Scientist: The target is topoisomerase I damage affected protein 2 from Ogataea, or possibly one domain of it.

Its sequence is: MSALEVDLLNGDKLPVTKTELADQLDTLFKGDVSEYVENVLAKLTQTSSKYKYVVNAHLIDSKEADCGIQSFFGAAWNSSTDGTATLKKELDNGWLVVTIVFLRRE

The starting design, an 88-residue minibinder, is: ELYFEEETKGDYLIITARLPGVSEPPVVAFRKEDDNLEVIILISMINLLSIAYVETGDEEIKEEIDELVEKLEKLGYEVNLKLEPKNQ

Co-folded model of the target and the binder:
Amino acid sequence: MSALEVDLLNGDKLPVTKTELADQLDTLFKGDVSEYVENVLAKLTQTSSKYKYVVNAHLIDSKEADCGIQSFFGAAWNSSTDGTATLKKELDNGWLVVTIVFLRRE
Amino acid sequence: ELYFEEETKGDYLIITARLPGVSEPPVVAFRKEDDNLEVIILISMINLLSIAYVETGDEEIKEEIDELVEKLEKLGYEVNLKLEPKNQ
């Protein structure tokens, strides 16, 4: 439905659903990646204080080459509590790729 | 050539990895915390370096990623990372 693709690792343990995350983040990008990651971090922090967040984002500025989209990664201290989200949003001239690491507080 | 810029905004730290030839550099953000800050920094640097490695294919960057991953693993973290540099 949306042009925003979302993949979760360990998603059933996270403070947001796939749909909620997509809805929250779909309209936050205004053209500046630095402002975007700040705004995403602020939104996530408001959602739950039980997690720490690492928000990463970058632009891929060619749709013809899909090669950069495969850069997925994450870290988990406890696989029963921690997780990641990877979001890809199609833009007019490329892709916005976002990676969020969710680290459960003790 | 590859260098990092950081900006503090209140409790947030924002780090940008600048690469020659990349017009829109990758950015990471996290909230400065008293606990587990070393882990958060390692994750952030791995994220930024991974994007740089995918864009350049520079094996020296891959070696640095491997060192940071080892540090996380020694701290008890499982690291899931799959990297393939761009092919022309």
């Amino acid at each position: 439905m949306s042009a925003l693709e979302v993949d979760l690792l360990n998603g059933d343990k996270l403070p947001v659903t796939k749909t909620e995350l997509a809805d929250q983040l779909d309209t936050l990008f205004k053209g500046d990646v630095s402002e975007y990651v700040e705004n995403v971090l602020a939104k996530l922090t408001q959602t739950s204080s039980k997690y720490k967040y690492v928000v990463n984002a970058h632009l891929i500025d060619s749709k013809e080459a899909d090669c950069g989209i495969q850069s997925f990664f994450g870290a988990a201290w406890n696989s029963s509590t921690d997780g990641t989200a990877t979001l890809k949003k199609e833009l007019d001239n490329g892709w916005l790729v976002v990676t969020i690491v969710f680290l459960r507080r003790e | 050539e590859l260098y990092f810029e950081e900006e503090t905004k209140g409790d947030y730290l924002i780090i940008t990895a600048r690469l020659p030839g990349v017009s829109e550099p990758p950015v990471v953000a996290f909230r400065k915390e008293d606990d587990n800050l070393e882990v958060i920094i390692l994750i952030s640097m791995i994220n930024l370096l991974s994007i740089a490695y995918v864009e350049t294919g520079d094996e020296e960057i891959k070696e640095e990623i491997d060192e940071l991953v080892e540090k996380l693993e020694k701290l008890g973290y499982e690291v899931n990372l799959k990297l393939e540099p761009k092919n022309q």

Where does it sit?

Colleague: Against the target's beta sheet and a neighboring helix. The binder's third strand pairs with the backbone of target Val55 and Ala57, while its helix lies across the sheet. All structures and binding effects here come from computation, with nothing measured in an assay.

Scientist: Each trial starts from the parent, the best design so far. What does K9R do in the binder's first strand?

Colleague: Lys9 forms a salt bridge with target Glu38. Predicted affinity is about unchanged. Arginine keeps the bridge and adds a hydrogen bond to target Ser34, but either positive side chain seems to serve, and the parent stays.

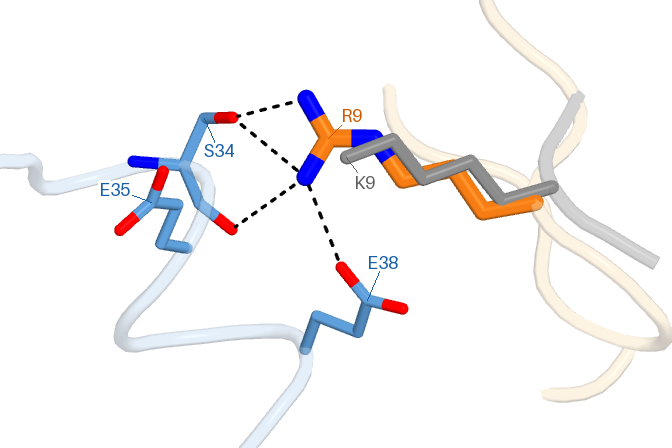
K9R beside target Ser34, Glu35 and Glu38, with the old side chain gray, the new one orange and target residues blue. Only one of the repeated predictions is pictured each time, with dashes for its possible hydrogen bonds; the discussion ignores those that don't recur across predictions.

Scientist: And E84K, in a loop near the binder's end?

Colleague: Glu84 has no steady partner, and the variant ranks about level with the parent. Lysine only grazes target Cys67, Gln70 and Ser71, probably too lightly to matter, and is not kept.

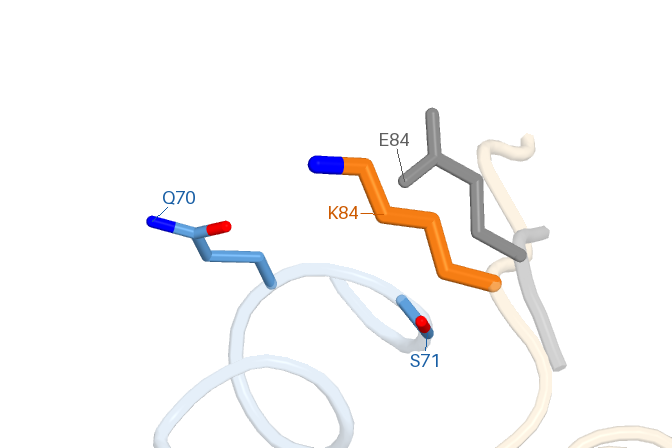
E84K near target Gln70 and Ser71.

Scientist: What about V28E/N36D/L81R?

Colleague: Val28, on the third strand, rests against target Asn56. Loop residue Asn36 brushes target Lys52, and fourth-strand Leu81 skims target Phe72 and Phe73. The combination is predicted to bind worse. Glu28 reaches target Val54 as well, Asp36 bridges to Lys52, and Arg81 makes only faint contact. However, binder Asp35 loses its backbone hydrogen bond to Lys52, and binder Asn47 leaves Asn56. Those losses may outweigh the new salt bridge.

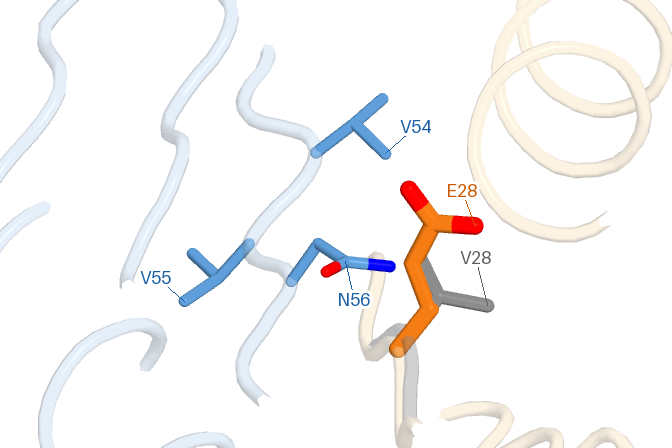
V28E with target Val54, Val55 and Asn56.

Scientist: How does Y12H/E33M/D35L fare?

Colleague: Second-strand Tyr12 lies against Glu38, Leu41 and Ala42 of the target helix. Binder loop residues Glu33 and Asp35 form salt bridges with target Arg105 and Lys52, respectively. Predicted affinity falls sharply, and the binder has no reliable placement. Removing two acids beside a positive patch is a plausible cause, though the smaller ring could also contribute.

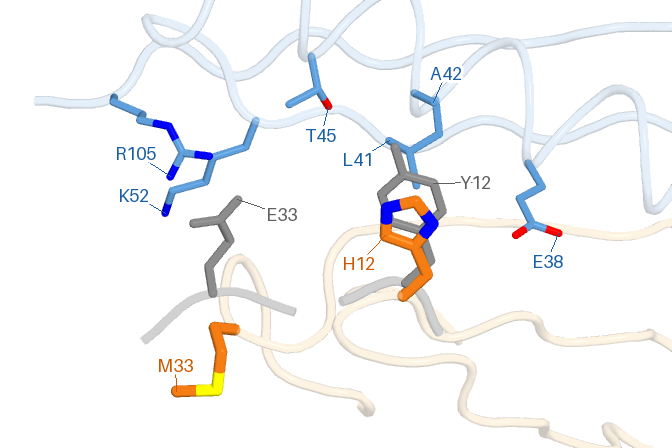
Y12H and E33M with target Glu38, Leu41, Ala42, Thr45, Lys52 and Arg105.

Scientist: And P26H/V28I/R31H, in and just before the third strand?

Colleague: Pro26 lightly touches target Ala57 and His58, Val28 meets Asn56, and Arg31 sits near the like charge of target Arg105. This trial ranks far lower. His26 leans on His58, Ile28 stays on Asn56, and His31 makes only glancing contacts. Among other shifts, binder Ile43 trades target Val54 and Leu103 for Phe73. Any relief of repulsion apparently fails to compensate, but no single swap can be blamed.

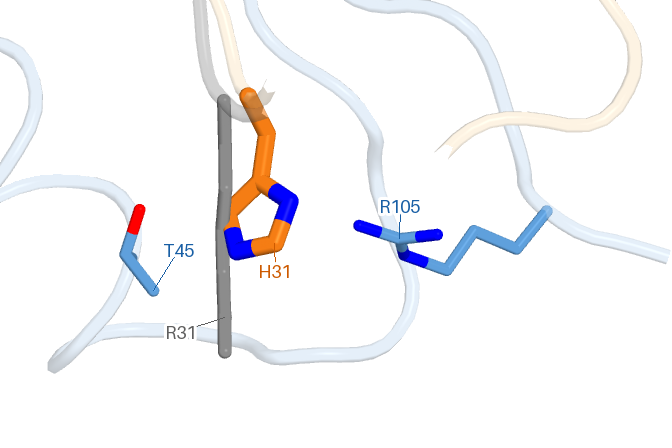
R31H near target Thr45 and Arg105.

Scientist: What happens with V28S/I51D/E78K?

Colleague: Val28 again starts on target Asn56, helix residue Ile51 rests on target His58, and fourth-strand Glu78 grazes target Ala75 and Ala76. The set is predicted to bind better and becomes the parent. Asp51 stays against His58 and hydrogen-bonds to Asn56, Lys78 pairs its backbone with that of Ala76, and Ser28 touches only lightly. Binder Pro26 also settles onto His58. Aspartate plausibly suits its polar neighbors, although the credit belongs to the three swaps together.

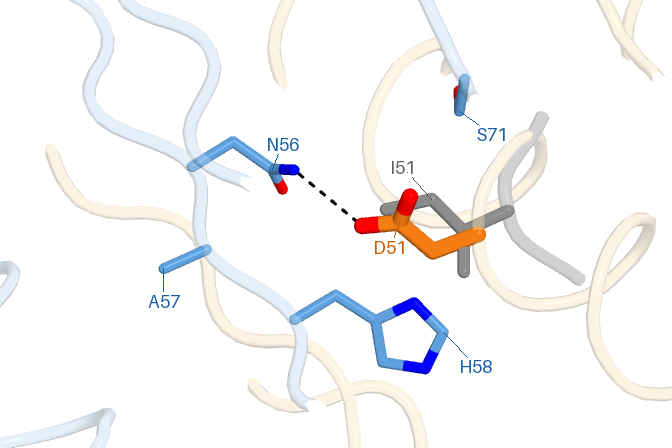
I51D with target Asn56, Ala57, His58 and Ser71.

Scientist: From that parent, what does A29L/F30Y/E55Q do?

Colleague: On the third strand, Ala29 touches target Val37 and pairs with the backbone of Val55, while Phe30 covers target Val54. Helix residue Glu55 hydrogen-bonds to target His58. The calculation strongly disfavors the variant and yields no trustworthy arrangement. Larger side chains may crowd the strand pairing, but there are no contacts to confirm that.

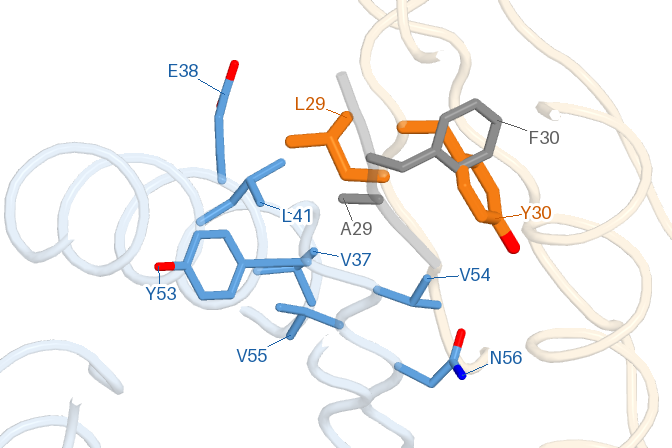
A29L and F30Y among target Val37, Glu38, Leu41, Tyr53, Val54, Val55 and Asn56.

Scientist: And Y12K/D35L/V79L?

Colleague: Tyr12 lies along the target helix, Asp35 now bridges to target Lys52 and Arg105, and fourth-strand Val79 meets target Phe73. These swaps are predicted to destabilize the complex greatly. The binder shifts: Lys12 keeps tyrosine's neighbors, Leu35 moves to target Leu103, and Leu79 to target Ala76, while binder Ile43 loses target Val54 and Val101. Both trials containing D35L do badly, suggesting its charge matters, but both also replace Tyr12.

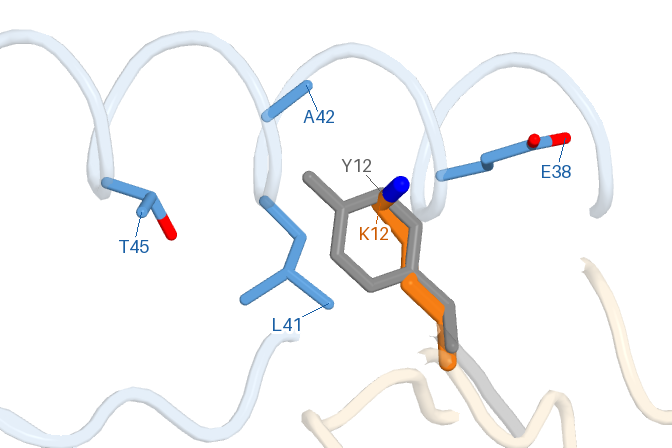
Y12K beside target Glu38, Leu41, Ala42 and Thr45.

Scientist: What about F30D alone?

Colleague: Phe30 sets its ring against target Val54. With aspartate, predicted affinity falls steeply, and no dependable binding geometry emerges. The likely problem is exchanging a broad nonpolar surface for a charge that is costly to bury.

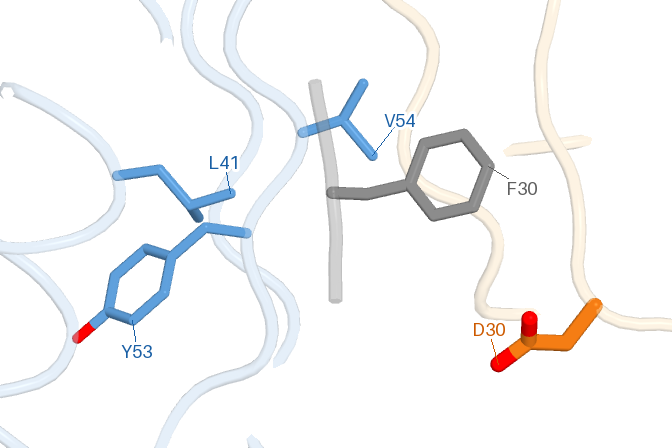
F30D laid onto the parent's pose, with target Leu41, Tyr53 and Val54.

Scientist: How about I43T, in the binder's helix?

Colleague: Ile43 nestles among target Val54, Phe73, Ala75, Val101 and Leu103. The variant is predicted to bind far worse. Threonine retains only Val54 and Val101, and binder Glu55 loses its hydrogen bond to target His58. A smaller, more polar side chain probably fills this hydrophobic patch poorly.

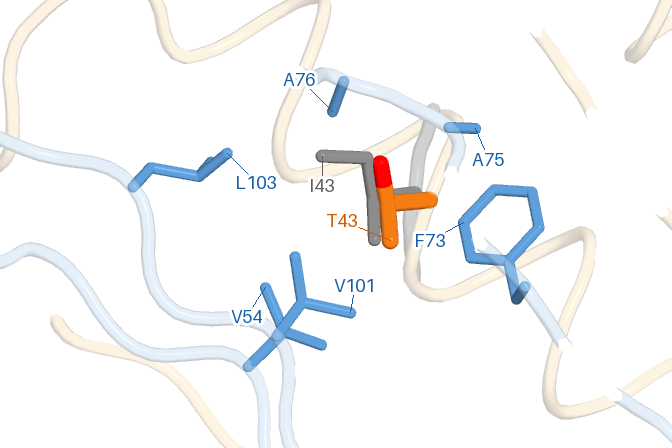
I43T among target Val54, Phe73, Ala75, Ala76, Val101 and Leu103.

Scientist: And N87S, in the binder's tail?

Colleague: Asn87 has no lasting contact with the target. The calculation is essentially indifferent, so the parent stands. Serine just brushes target Glu64, apparently to little effect.

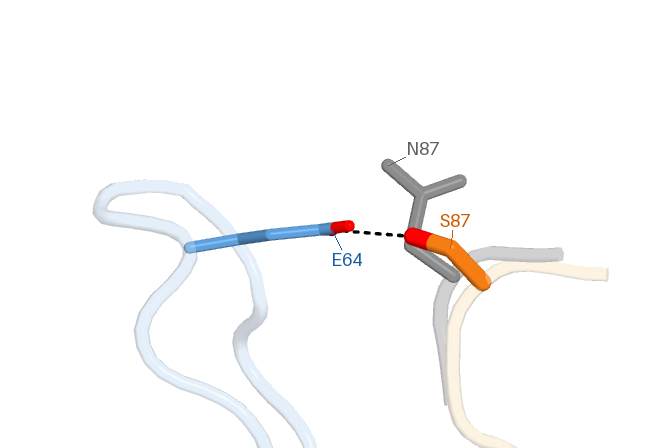
N87S near target Glu64.

Scientist: What comes of F30M/D51L/E84D?

Colleague: Phe30 covers target Val54, Asp51 engages target Asn56 and His58, and Glu84 now skims target Gly68, Ile69 and Gln70. The variant ranks much lower. Met30 only grazes target Leu41 and Tyr53. Leu51 touches target His58, Phe72 and Val97 but lacks the hydrogen bond, and Asp84 rests on Gln70. Losing the ring at position 30 fits the other trials there, though its share is uncertain.

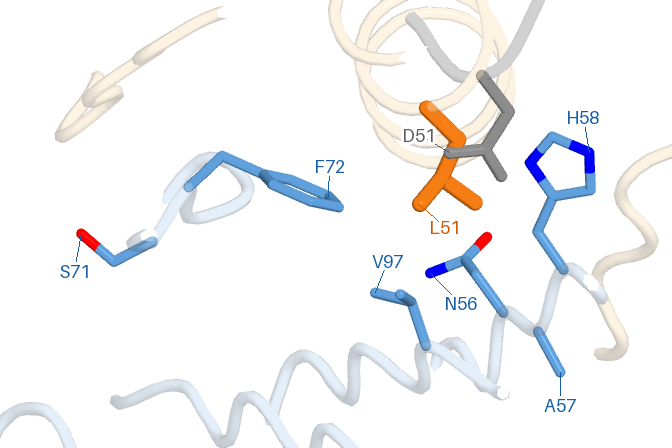
D51L with target Asn56, Ala57, His58, Ser71, Phe72 and Val97.

Scientist: And R31Q/V39S/L48R?

Colleague: Arg31 is close to target Arg105, while helix residues Val39 and Leu48 lightly touch target Leu103 and Asn56, respectively. The set is heavily disfavored by the calculation, which cannot place the binder with confidence. The old contacts don't explain this. Perhaps the two nonpolar residues support the binder's own fold.

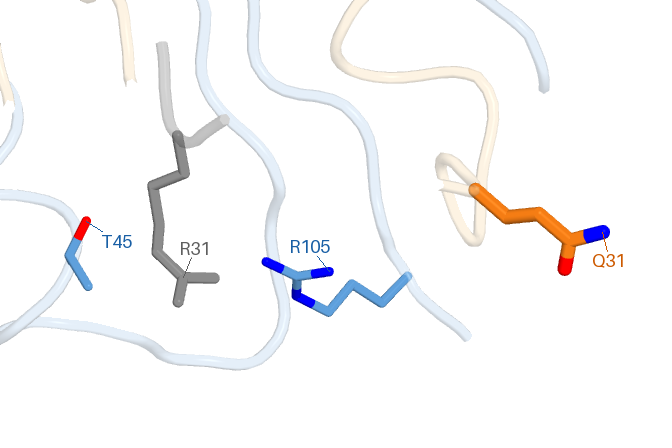
R31Q laid onto the parent's pose, with target Thr45 and Arg105.

Scientist: What does N87Q do?

Colleague: Asn87 still lacks a steady partner, and predicted affinity holds about level. Glutamine finds no partner either, consistent with a position peripheral to the interface. It is not carried forward.

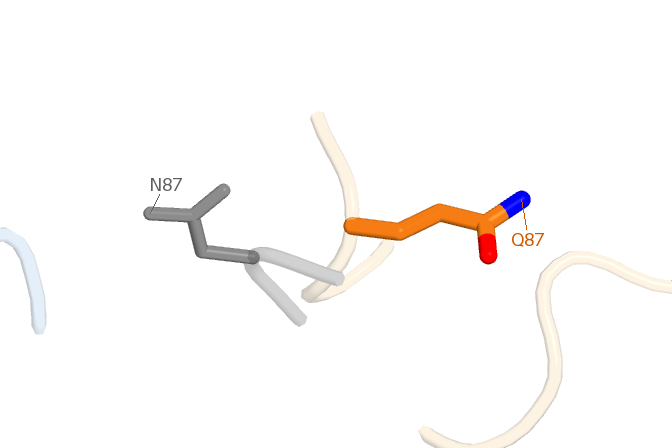
N87Q, with no target residue close enough to draw.

Scientist: What about P26N?

Colleague: Pro26, in the loop entering the third strand, rests against target His58. The swap is predicted to destabilize the complex severely, leaving no credible docked structure. Proline restricts the backbone and may hold the strand ready for pairing. That would also fit the trial containing P26H, which fares badly despite touching His58.

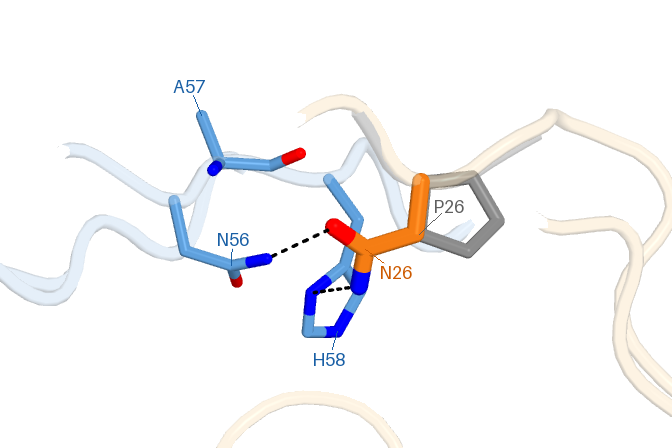
P26N beside target Asn56, Ala57 and His58.

Scientist: And N80F, on the fourth strand?

Colleague: Asn80 makes a backbone hydrogen bond with target Gly74. Predicted affinity rises, and this variant becomes the parent. Phenylalanine keeps that bond and lays its ring against target Leu9, Phe72 and Gly74. Glycine has no side chain, so the ring probably fills open space between nonpolar neighbors. Binder Val54 also gains target Gly68, and binder Tyr77 gains target Leu103.

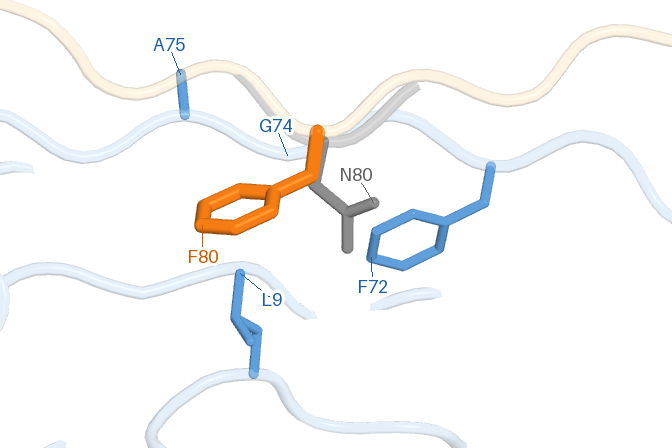
N80F with target Leu9, Phe72, Gly74 and Ala75.

Scientist: How does E55K fare on that parent?

Colleague: Binder Glu55 lies against target His58 and hydrogen-bonds to it. The charge reversal is predicted to bind worse. Lysine bonds to the backbone of target Leu59 instead, and binder Ile43 and Ile46 both lose target Phe73. Glutamate's link to His58 may help seat the helix.

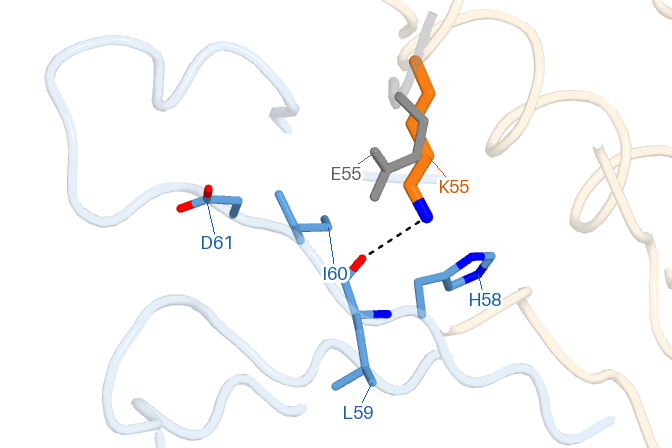
E55K near target His58, Leu59, Ile60 and Asp61.

Scientist: Which design comes out best overall?

Colleague: The one carrying V28S/I51D/E78K/N80F. It ranks far higher than the start, and its interface is predicted with confidence.

Its sequence is: ELYFEEETKGDYLIITARLPGVSEPPVSAFRKEDDNLEVIILISMINLLSDAYVETGDEEIKEEIDELVEKLEKLGYKVFLKLEPKNQ

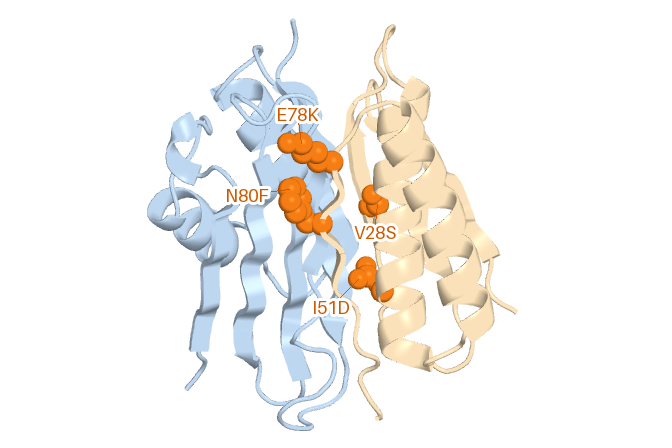
The final complex, with the target pale blue, the binder pale orange and the side chains that differ from the start as orange spheres.

Scientist: So what does this target want from a binder?

Colleague: The predictions favor backbone pairing along two target strands. Binder Val27 and Ala29 pair with target Ala57 and Val55, while binder Lys78, Phe80 and Lys82 pair with target Ala76, Gly74 and Phe72. On that framework, single swaps support an aromatic ring at binder position 80, bulky nonpolar side chains at 30 and 43, proline at 26, and glutamate at 55 facing target His58.

With less certainty, because the swaps come in groups, they favor binder Asp51 near target Asn56, Tyr12 against the target helix, a small residue at 29, and acids at 33 and 35 facing target Lys52 and Arg105. The single swaps at binder positions 9, 84 and 87 make little difference. The predictions argue against putting polar groups on the hydrophobic patch, loosening the entry to the third strand, or reversing the charge beside target His58.